# A two-helix minibinder on a helical face of a flagellar FliJ family protein

The target is a flagellar FliJ family protein from an unclassified Nocardioides; the sequence used here may be one domain of it. Every structure and every outcome below comes from computation, and no assay has tested whether any of these designs binds.

Target sequence: MSVRVDLDPGLRAVERVRGVEESATLLELQHALSEQSAREARLAQLQAQLRAASSLESEILGAGTPGALLTLRMSLSQLNDSLVIAREEIAEATEVTSAARTRWEGAKTRLSAVEQLLARRAAERRLARERKLAKEADDLAGQTWLRARTAHDSTPHHNAQEGTR

Starting binder, 78 residues: SKFERLMKQFEKFQEEAEEEFEEFLESDDDGDDEEVKELFKEDMEELNKARLKVYKIMKEELKKEKKKEKKKKKKKKK

Computed backbone of the complex, before any changes:
Amino acid sequence: MSVRVDLDPGLRAVERVRGVEESATLLELQHALSEQSAREARLAQLQAQLRAASSLESEILGAGTPGALLTLRMSLSQLNDSLVIAREEIAEATEVTSAARTRWEGAKTRLSAVEQLLARRAAERRLARERKLAKEADDLAGQTWLRARTAHDSTPHHNAQEGTR
Amino acid sequence: SKFERLMKQFEKFQEEAEEEFEEFLESDDDGDDEEVKELFKEDMEELNKARLKVYKIMKEELKKEKKKEKKKKKKKKK
């Protein structure tokens, strides 16, 4: 017999690997959430810039030069293009987050499954040990009873204490 | 970094799990062991996929940190 004292060593190795996988997928999800949040902040920044530029356009329409209006229109067009890209990036980051969450939930479920299997096998071993100890106690009690009975029966005249008579 | 530390931790745990499983294979060859051998193989494949994703994340974060440090140095010289 090897020097291994742990029970279910193969399943414990599986549990350990699934635990590392759960940690890795959680890190992936945390990173995806951070990237999504950064994209949302970028969109908010662009929206604020567009509001400021739109307010400036209203002021220039009344008193601005043709060159200033053209420059501002180009800036507004660039901001709108950037907004389309930013919205697309948020949609992509949201899909990445959803996939990472599904992977983490799967890894967590697989880890929980092996943890429960190990717990059930440990509980079954404890119950089997309790039944074995109970059987050994019953066998010992029966042997003690049988010895007392055999000693009484094998010397009936000595023990024929009818003398109880 | 946090990611670098986690990657080293994953590598260490993966090595320990492989050693533990090799000890298991040497000590027992019964029927449940065949089912467990397949589980371990499949789980190691999934762990490797997850580890590669974490490695890619670490490379991206290190690239961002280098870019951020270059911008900081440019600002400081101005």

## The site and the starting interface

The site is entirely helical. Most of it lies between P9 and H31 of the target, with E35 just beyond and R103 and R110 contributed from further along the chain. It combines small and greasy residues (G10, A13, V17, V20, A24, L27) with charged ones, notably R16, R18 and E28.

The binder meets this surface with two helices. On helix 1, the binder's F3, L6, F10, F13, F21 and F24 supply hydrophobic contacts, while E16 and E20 form salt bridges with the target's R16. On helix 2, V36, F40, M44, L47, V54 and I57 pack against the target, D43 pairs with R18 and R110, and K64 pairs with E35. Each design below carries one mutation and is compared with the reference, the best design so far.

## Helix 1, from L27 to V17

The mutation L6K replaces a leucine near the start of helix 1 with lysine. The design outperforms the starting binder in silico and becomes the reference. Both L6 and K6 pack on the target's L27, and the binder's A17 now also packs on R16. Lysine probably works here because its long hydrocarbon chain can keep the greasy contact while its charged end stays in water.

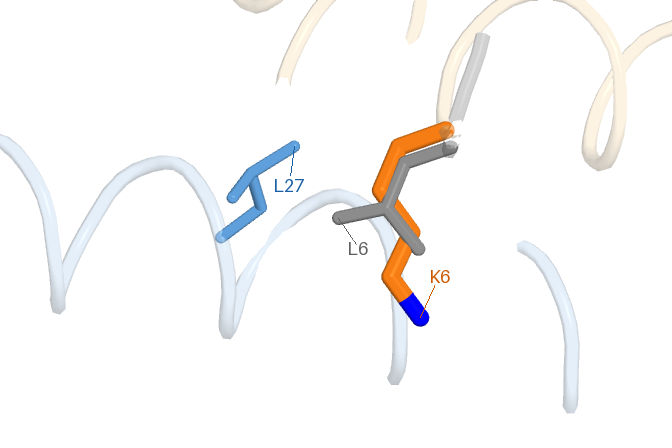
L6K, with the old side chain in gray, the new one in orange and the target's L27 in blue. These views use one predicted model apiece and draw its polar contacts as dashes; a bond that most other predictions lack is treated as absent in the text.

A17Y places a tyrosine in the middle of helix 1. This design underperforms the reference in silico by a wide margin, and the reference stays as it was. A17 packs on the target's R16; Y17 packs on V17 instead. Elsewhere, F3 loses H31, E16 loses its salt bridge with R16, and F21 loses A13. The likely cause is bulk: a large ring where alanine sat seems to disturb its neighbors.

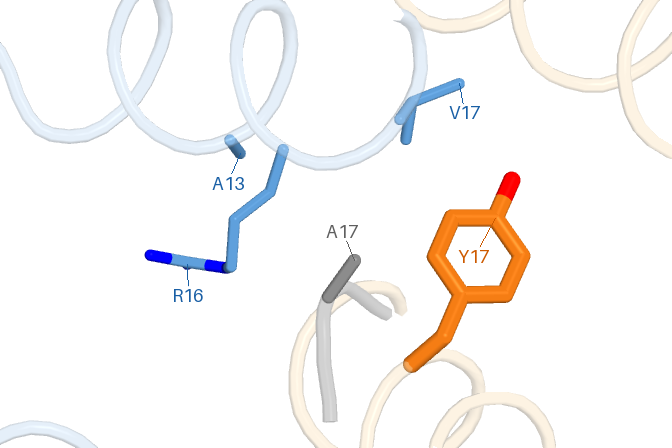
A17Y, drawn with the target's A13, R16 and V17.

## Helix 2 at V17 and helix 1 at R16

M44I exchanges one hydrophobic side chain for another on helix 2. The outcome is a predicted gain, and the design is carried forward as the reference. M44 and I44 both pack on the target's V17, while E20 on helix 1 adds packing on R16 to its salt bridge. The contacts only partly explain the gain; isoleucine's stiffer side chain may suit this spot better than flexible methionine.

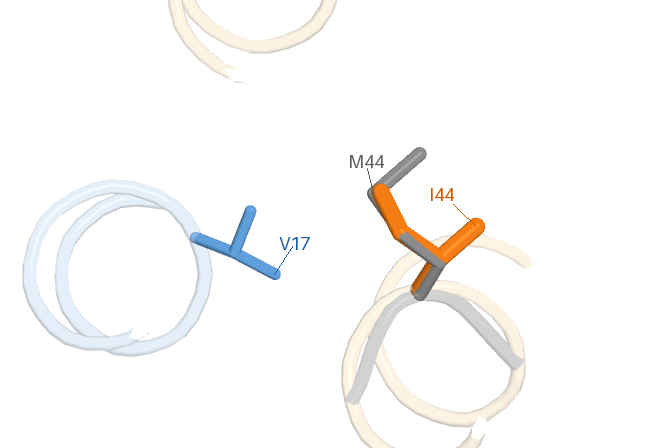
M44I, drawn with the target's V17.

E20D shortens an acidic side chain on helix 1 without changing its charge. In silico the design underperforms the reference, which is kept. D20 still packs on the target's R16 and still forms the salt bridge. The differences lie elsewhere: F21 loses G10 and E46 loses R110, although V54 gains L27. Perhaps the shorter acid holds R16 only at some cost to the surrounding fit.

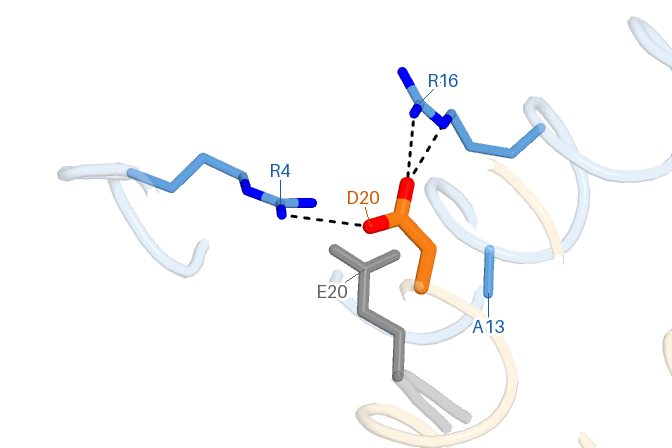
E20D, drawn with the target's R4, A13 and R16.

## The start and middle of helix 1

F3Y adds a hydroxyl group to an aromatic ring near the binder's start. The design outperforms the reference in silico and takes its place. F3 packs on the target's L27 and H31, and Y3 does the same, so the contact list does not account for the improvement. One possibility is that tyrosine keeps the useful ring while its polar group sits more comfortably beside histidine or water.

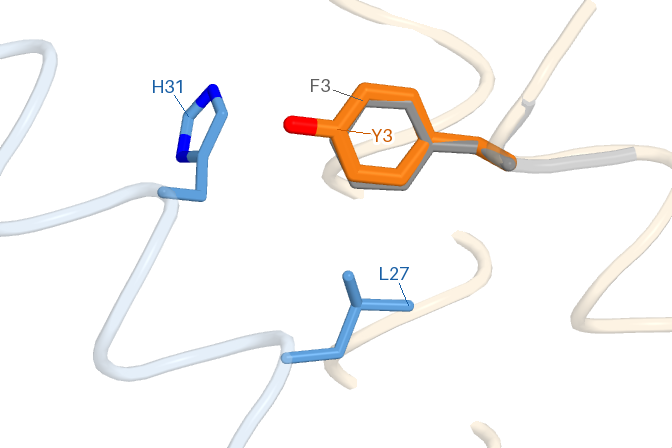
F3Y, drawn with the target's L27 and H31.

A17M returns to the middle of helix 1, this time with a long, flexible hydrophobic side chain. The predicted loss is large, and the reference is unchanged. Alanine only grazes the target's A13, R16 and V17, whereas M17 packs fully on all of them. Yet F10 loses S23 and L27, and F21 loses G10. As with tyrosine, the added bulk appears to gain local contact at its neighbors' expense.

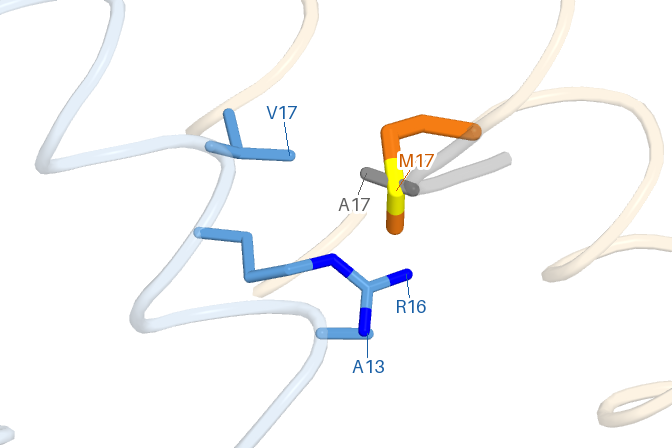
A17M, drawn with the target's A13, R16 and V17.

## E28, the S23 pocket and the arginines

K53R swaps one positive side chain for another on helix 2. The design performs about as well as the reference in silico and is not carried forward. K53 packs on the target's E28 and R103, and R53 keeps both contacts while adding a salt bridge with E28. It also remains close to R103, which has the same charge, and that repulsion may offset the new attraction.

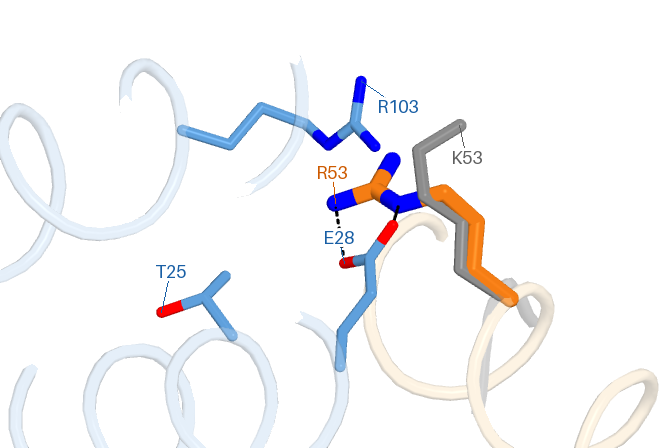
K53R, drawn with the target's T25, E28 and R103.

F10N puts a small polar side chain in place of an aromatic one on helix 1. It underperforms the reference in silico by a large margin, so the reference stands. F10 packs on the target's V20, S23, A24 and L27. N10 keeps V20 and forms a hydrogen bond to S23, but loses A24 and L27, and F21 loses G10 as well. One polar contact probably cannot repay the loss of so much hydrophobic packing.

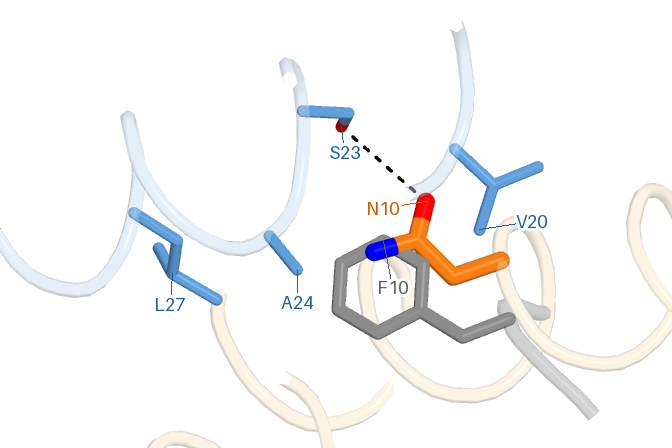
F10N, drawn with the target's V20, S23, A24 and L27.

D43A removes an acidic group from helix 2. Prediction puts the design level with the reference, which remains in place. D43 packs on the target's R18 and forms salt bridges with R18 and R110; A43 has only packing, on V17 and R18. Meanwhile the binder's E46 packs on E21 and forms a salt bridge with R110. That substitute pairing may be why the missing charge costs so little.

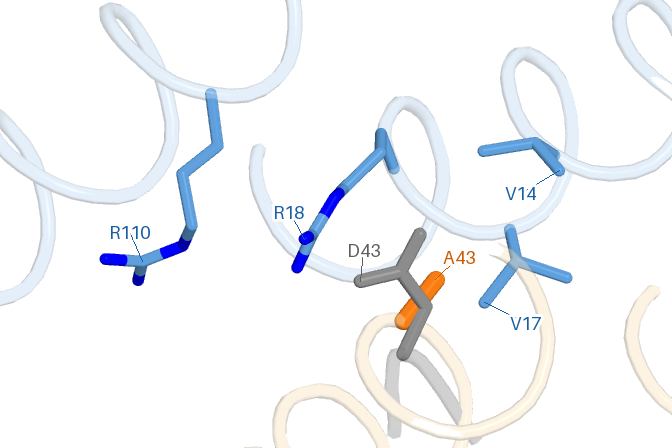
D43A, drawn with the target's V14, V17, R18 and R110.

## V20, R16 and the far part of helix 2

F13Q trades an aromatic ring on helix 1 for a polar, uncharged side chain. The result is nearly unchanged in silico, and the reference is retained. F13 packs on the target's V20 alone, and so does Q13. Glutamine's carbon chain is apparently enough for this limited contact, unlike the broader one made by F10.

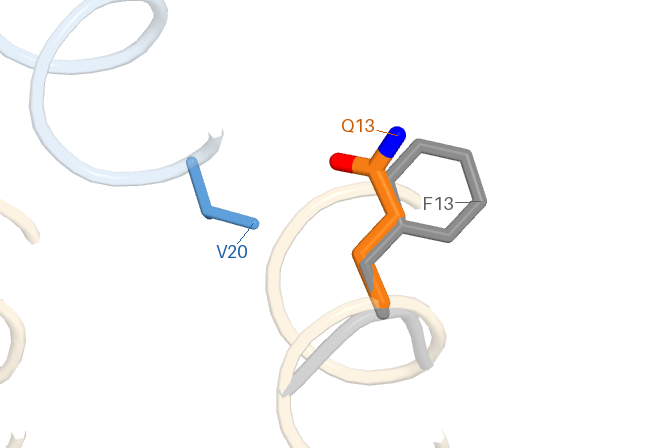
F13Q, drawn with the target's V20.

K67W introduces a large aromatic side chain late in helix 2. In silico it matches the reference closely and does not replace it. Neither K67 nor W67 has a steady contact with the target, which fits the absence of a clear effect.

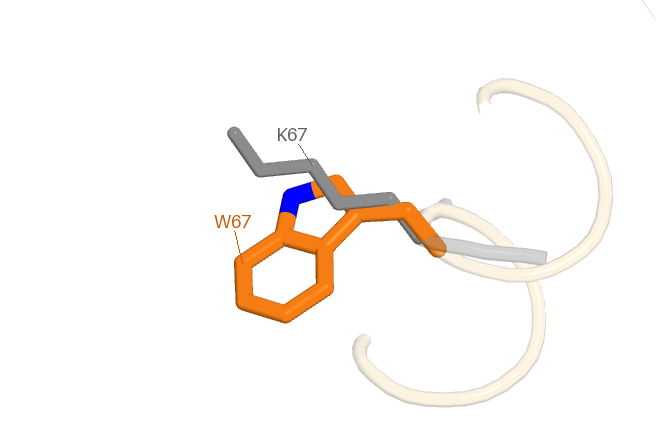
K67W, with no target residue close enough to be drawn.

E16I replaces an acid on helix 1 with a hydrophobic residue. The two designs are about equal in silico, so the reference is kept. E16 forms a salt bridge with the target's R16, whereas I16 packs on it. A17 also gains packing on R16, and D43 gains V17. Packing seems able to stand in for charge here, perhaps because E20 also pairs with R16.

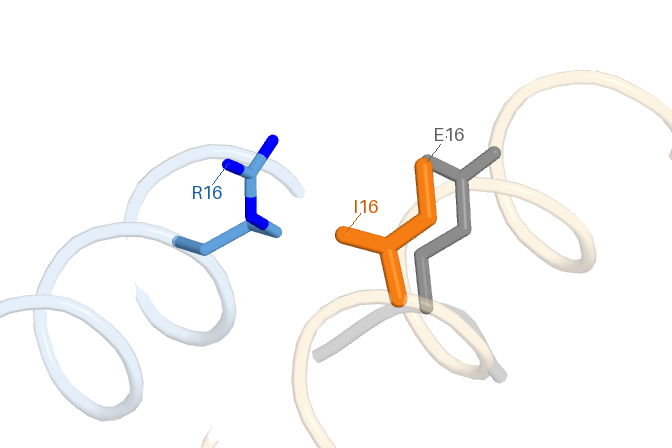
E16I, drawn with the target's R16.

K77P sets a proline beside the binder's last residue. Its predicted standing is about that of the reference, which does not change. Neither K77 nor P77 touches the target steadily. Proline tends to break helices, but at the very end of the chain there is little helix left to disturb.

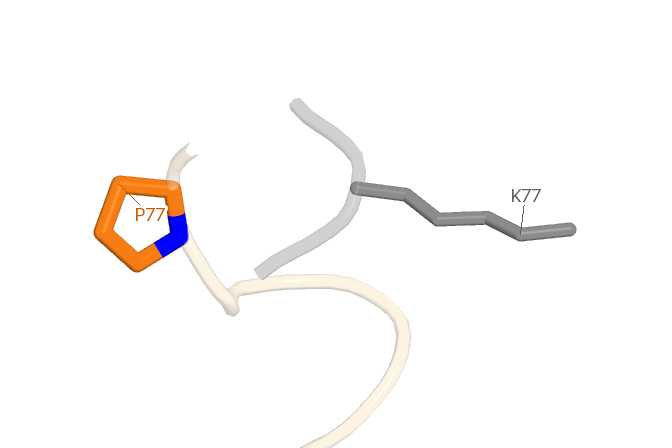
K77P, with the old binder laid onto the new pose and no target residue close enough to be drawn.

## Helix 2, from H31 to A13

I57V trims a hydrophobic side chain on helix 2. The design comes out roughly even with the reference in silico and is set aside. I57 packs on the target's E28 and H31; V57 keeps H31 but loses E28. The smaller side chain likely reaches less far, with no clear predicted penalty.

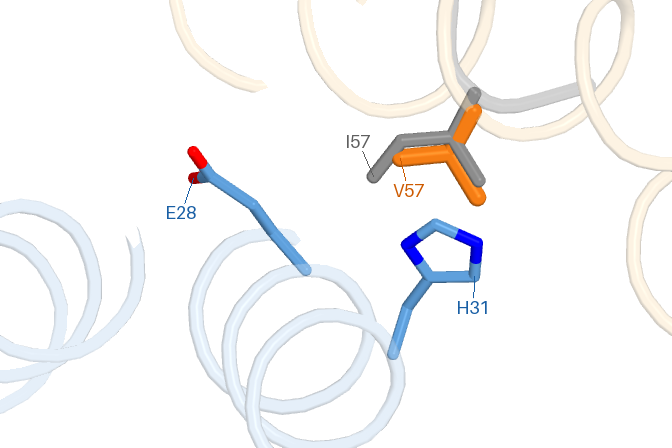
I57V, drawn with the target's E28 and H31.

A50K converts a small residue on helix 2 into a long, charged one. A large predicted loss follows, and the reference holds. A50 lies lightly against the target's E21, A24 and T25, while the model cannot place K50 with confidence. A plausible reason is that this tight spot has no room for lysine's length and charge.

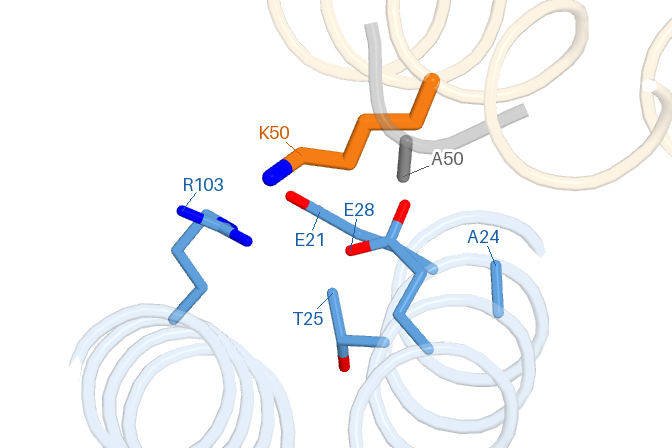
A50K, drawn with the target's E21, A24, T25, E28 and R103.

F40R replaces an aromatic residue on helix 2 with a charged one. The design falls far below the reference in silico, and the reference is kept. F40 packs on the target's A13, V14 and V17; R40 makes only slight contact with G10, A13 and V14. The whole binder shifts: Y3 and K6 lose L27 and F10 loses V20, although Q9 gains L27 and F13 gains S23 and A24. A positive charge is probably a poor substitute for a ring on this greasy patch.

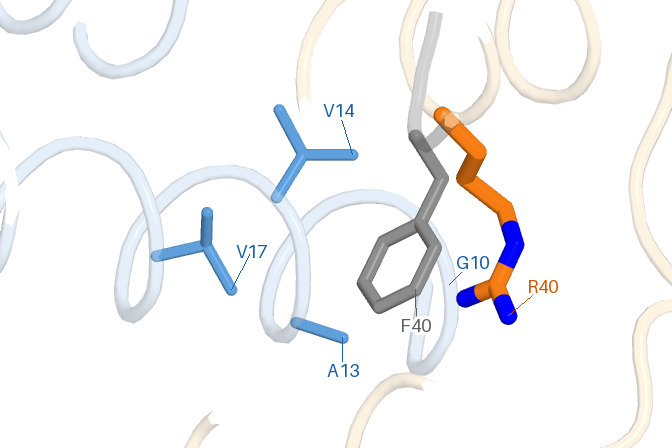
F40R, drawn with the target's G10, A13, V14 and V17.

## Helix 1, from its first residues to A13

K2G strips the side chain from the binder's second residue. Prediction shows no clear difference from the reference, which stays. K2 grazes the target's L27, and G2 has no steady contact, so little seems to depend on this side chain.

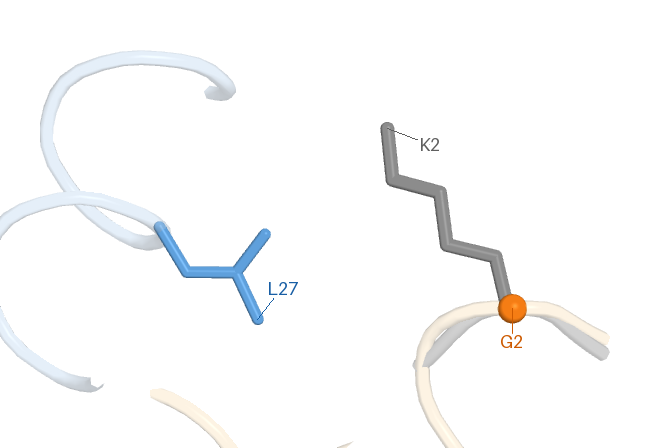
K2G, drawn with the target's L27.

A17G takes away the small side chain in the middle of helix 1. The design underperforms the reference in silico, which therefore remains. A17 lightly touches the target's A13, R16 and V17; G17 keeps only the first two, and F21 loses G10. Glycine also makes a helix more flexible, which may add to the loss.

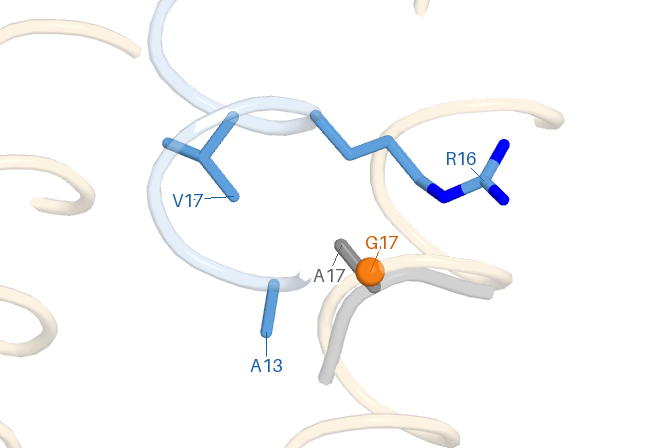
A17G, drawn with the target's A13, R16 and V17.

## The best design

The best design carries F3Y, L6K and M44I together, and it outperforms the starting binder in silico by a wide margin. The model is confident in its interface.

Final binder: SKYERKMKQFEKFQEEAEEEFEEFLESDDDGDDEEVKELFKEDIEELNKARLKVYKIMKEELKKEKKKEKKKKKKKKK

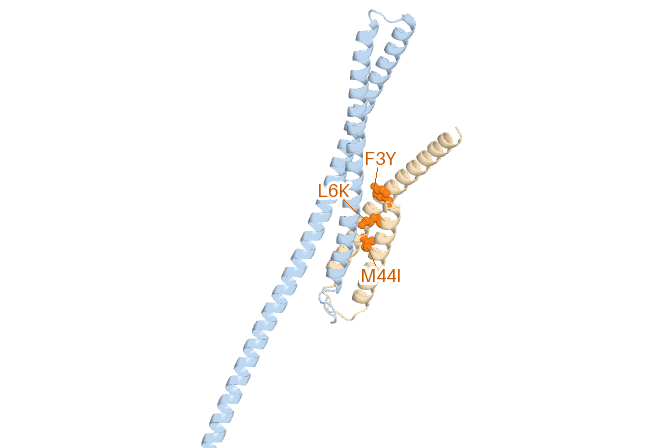
The whole final complex, with the target in pale blue, the binder in pale orange and the side chains that differ from the start as orange spheres.

## What this target wants from a binder

The predictions favor a hydrophobic core supplied by both helices. F10 on the binder's helix 1 covers V20, S23, A24 and L27 of the target, and F40 on helix 2 covers A13, V14 and V17. Asparagine at the first and arginine at the second are both predicted to be very costly, so large aromatic side chains are the safer choice. At position 44, which faces V17, isoleucine is favored over methionine.

Where the helices come close to the target, small size matters. At position 17, alanine is favored over tyrosine, methionine and glycine alike, so the spot seems to want a small side chain, but not none. Position 50 likewise favors alanine over lysine.

Near L27, the edge tolerates polarity if contact is kept: tyrosine at position 3 and lysine at position 6 are both predicted gains. The target's R16 favors glutamate at position 20 over the shorter aspartate, while position 16 accepts either glutamate or isoleucine. The acid at position 43 appears replaceable, perhaps because E46 can pair with R110 instead.

Other positions leave more freedom. Phenylalanine and glutamine at position 13, lysine and arginine at position 53, and isoleucine and valine at position 57 are predicted to perform about equally. The changes tried at positions 2, 67 and 77, which have little or no contact with the target, make no clear difference.

The main things to avoid, according to these predictions, are bulk at positions 17 and 50 and polar or charged replacements for F10 and F40. A new contact is not enough by itself: M17 gains packing and N10 gains a hydrogen bond, yet both designs fall well behind as neighboring contacts disappear.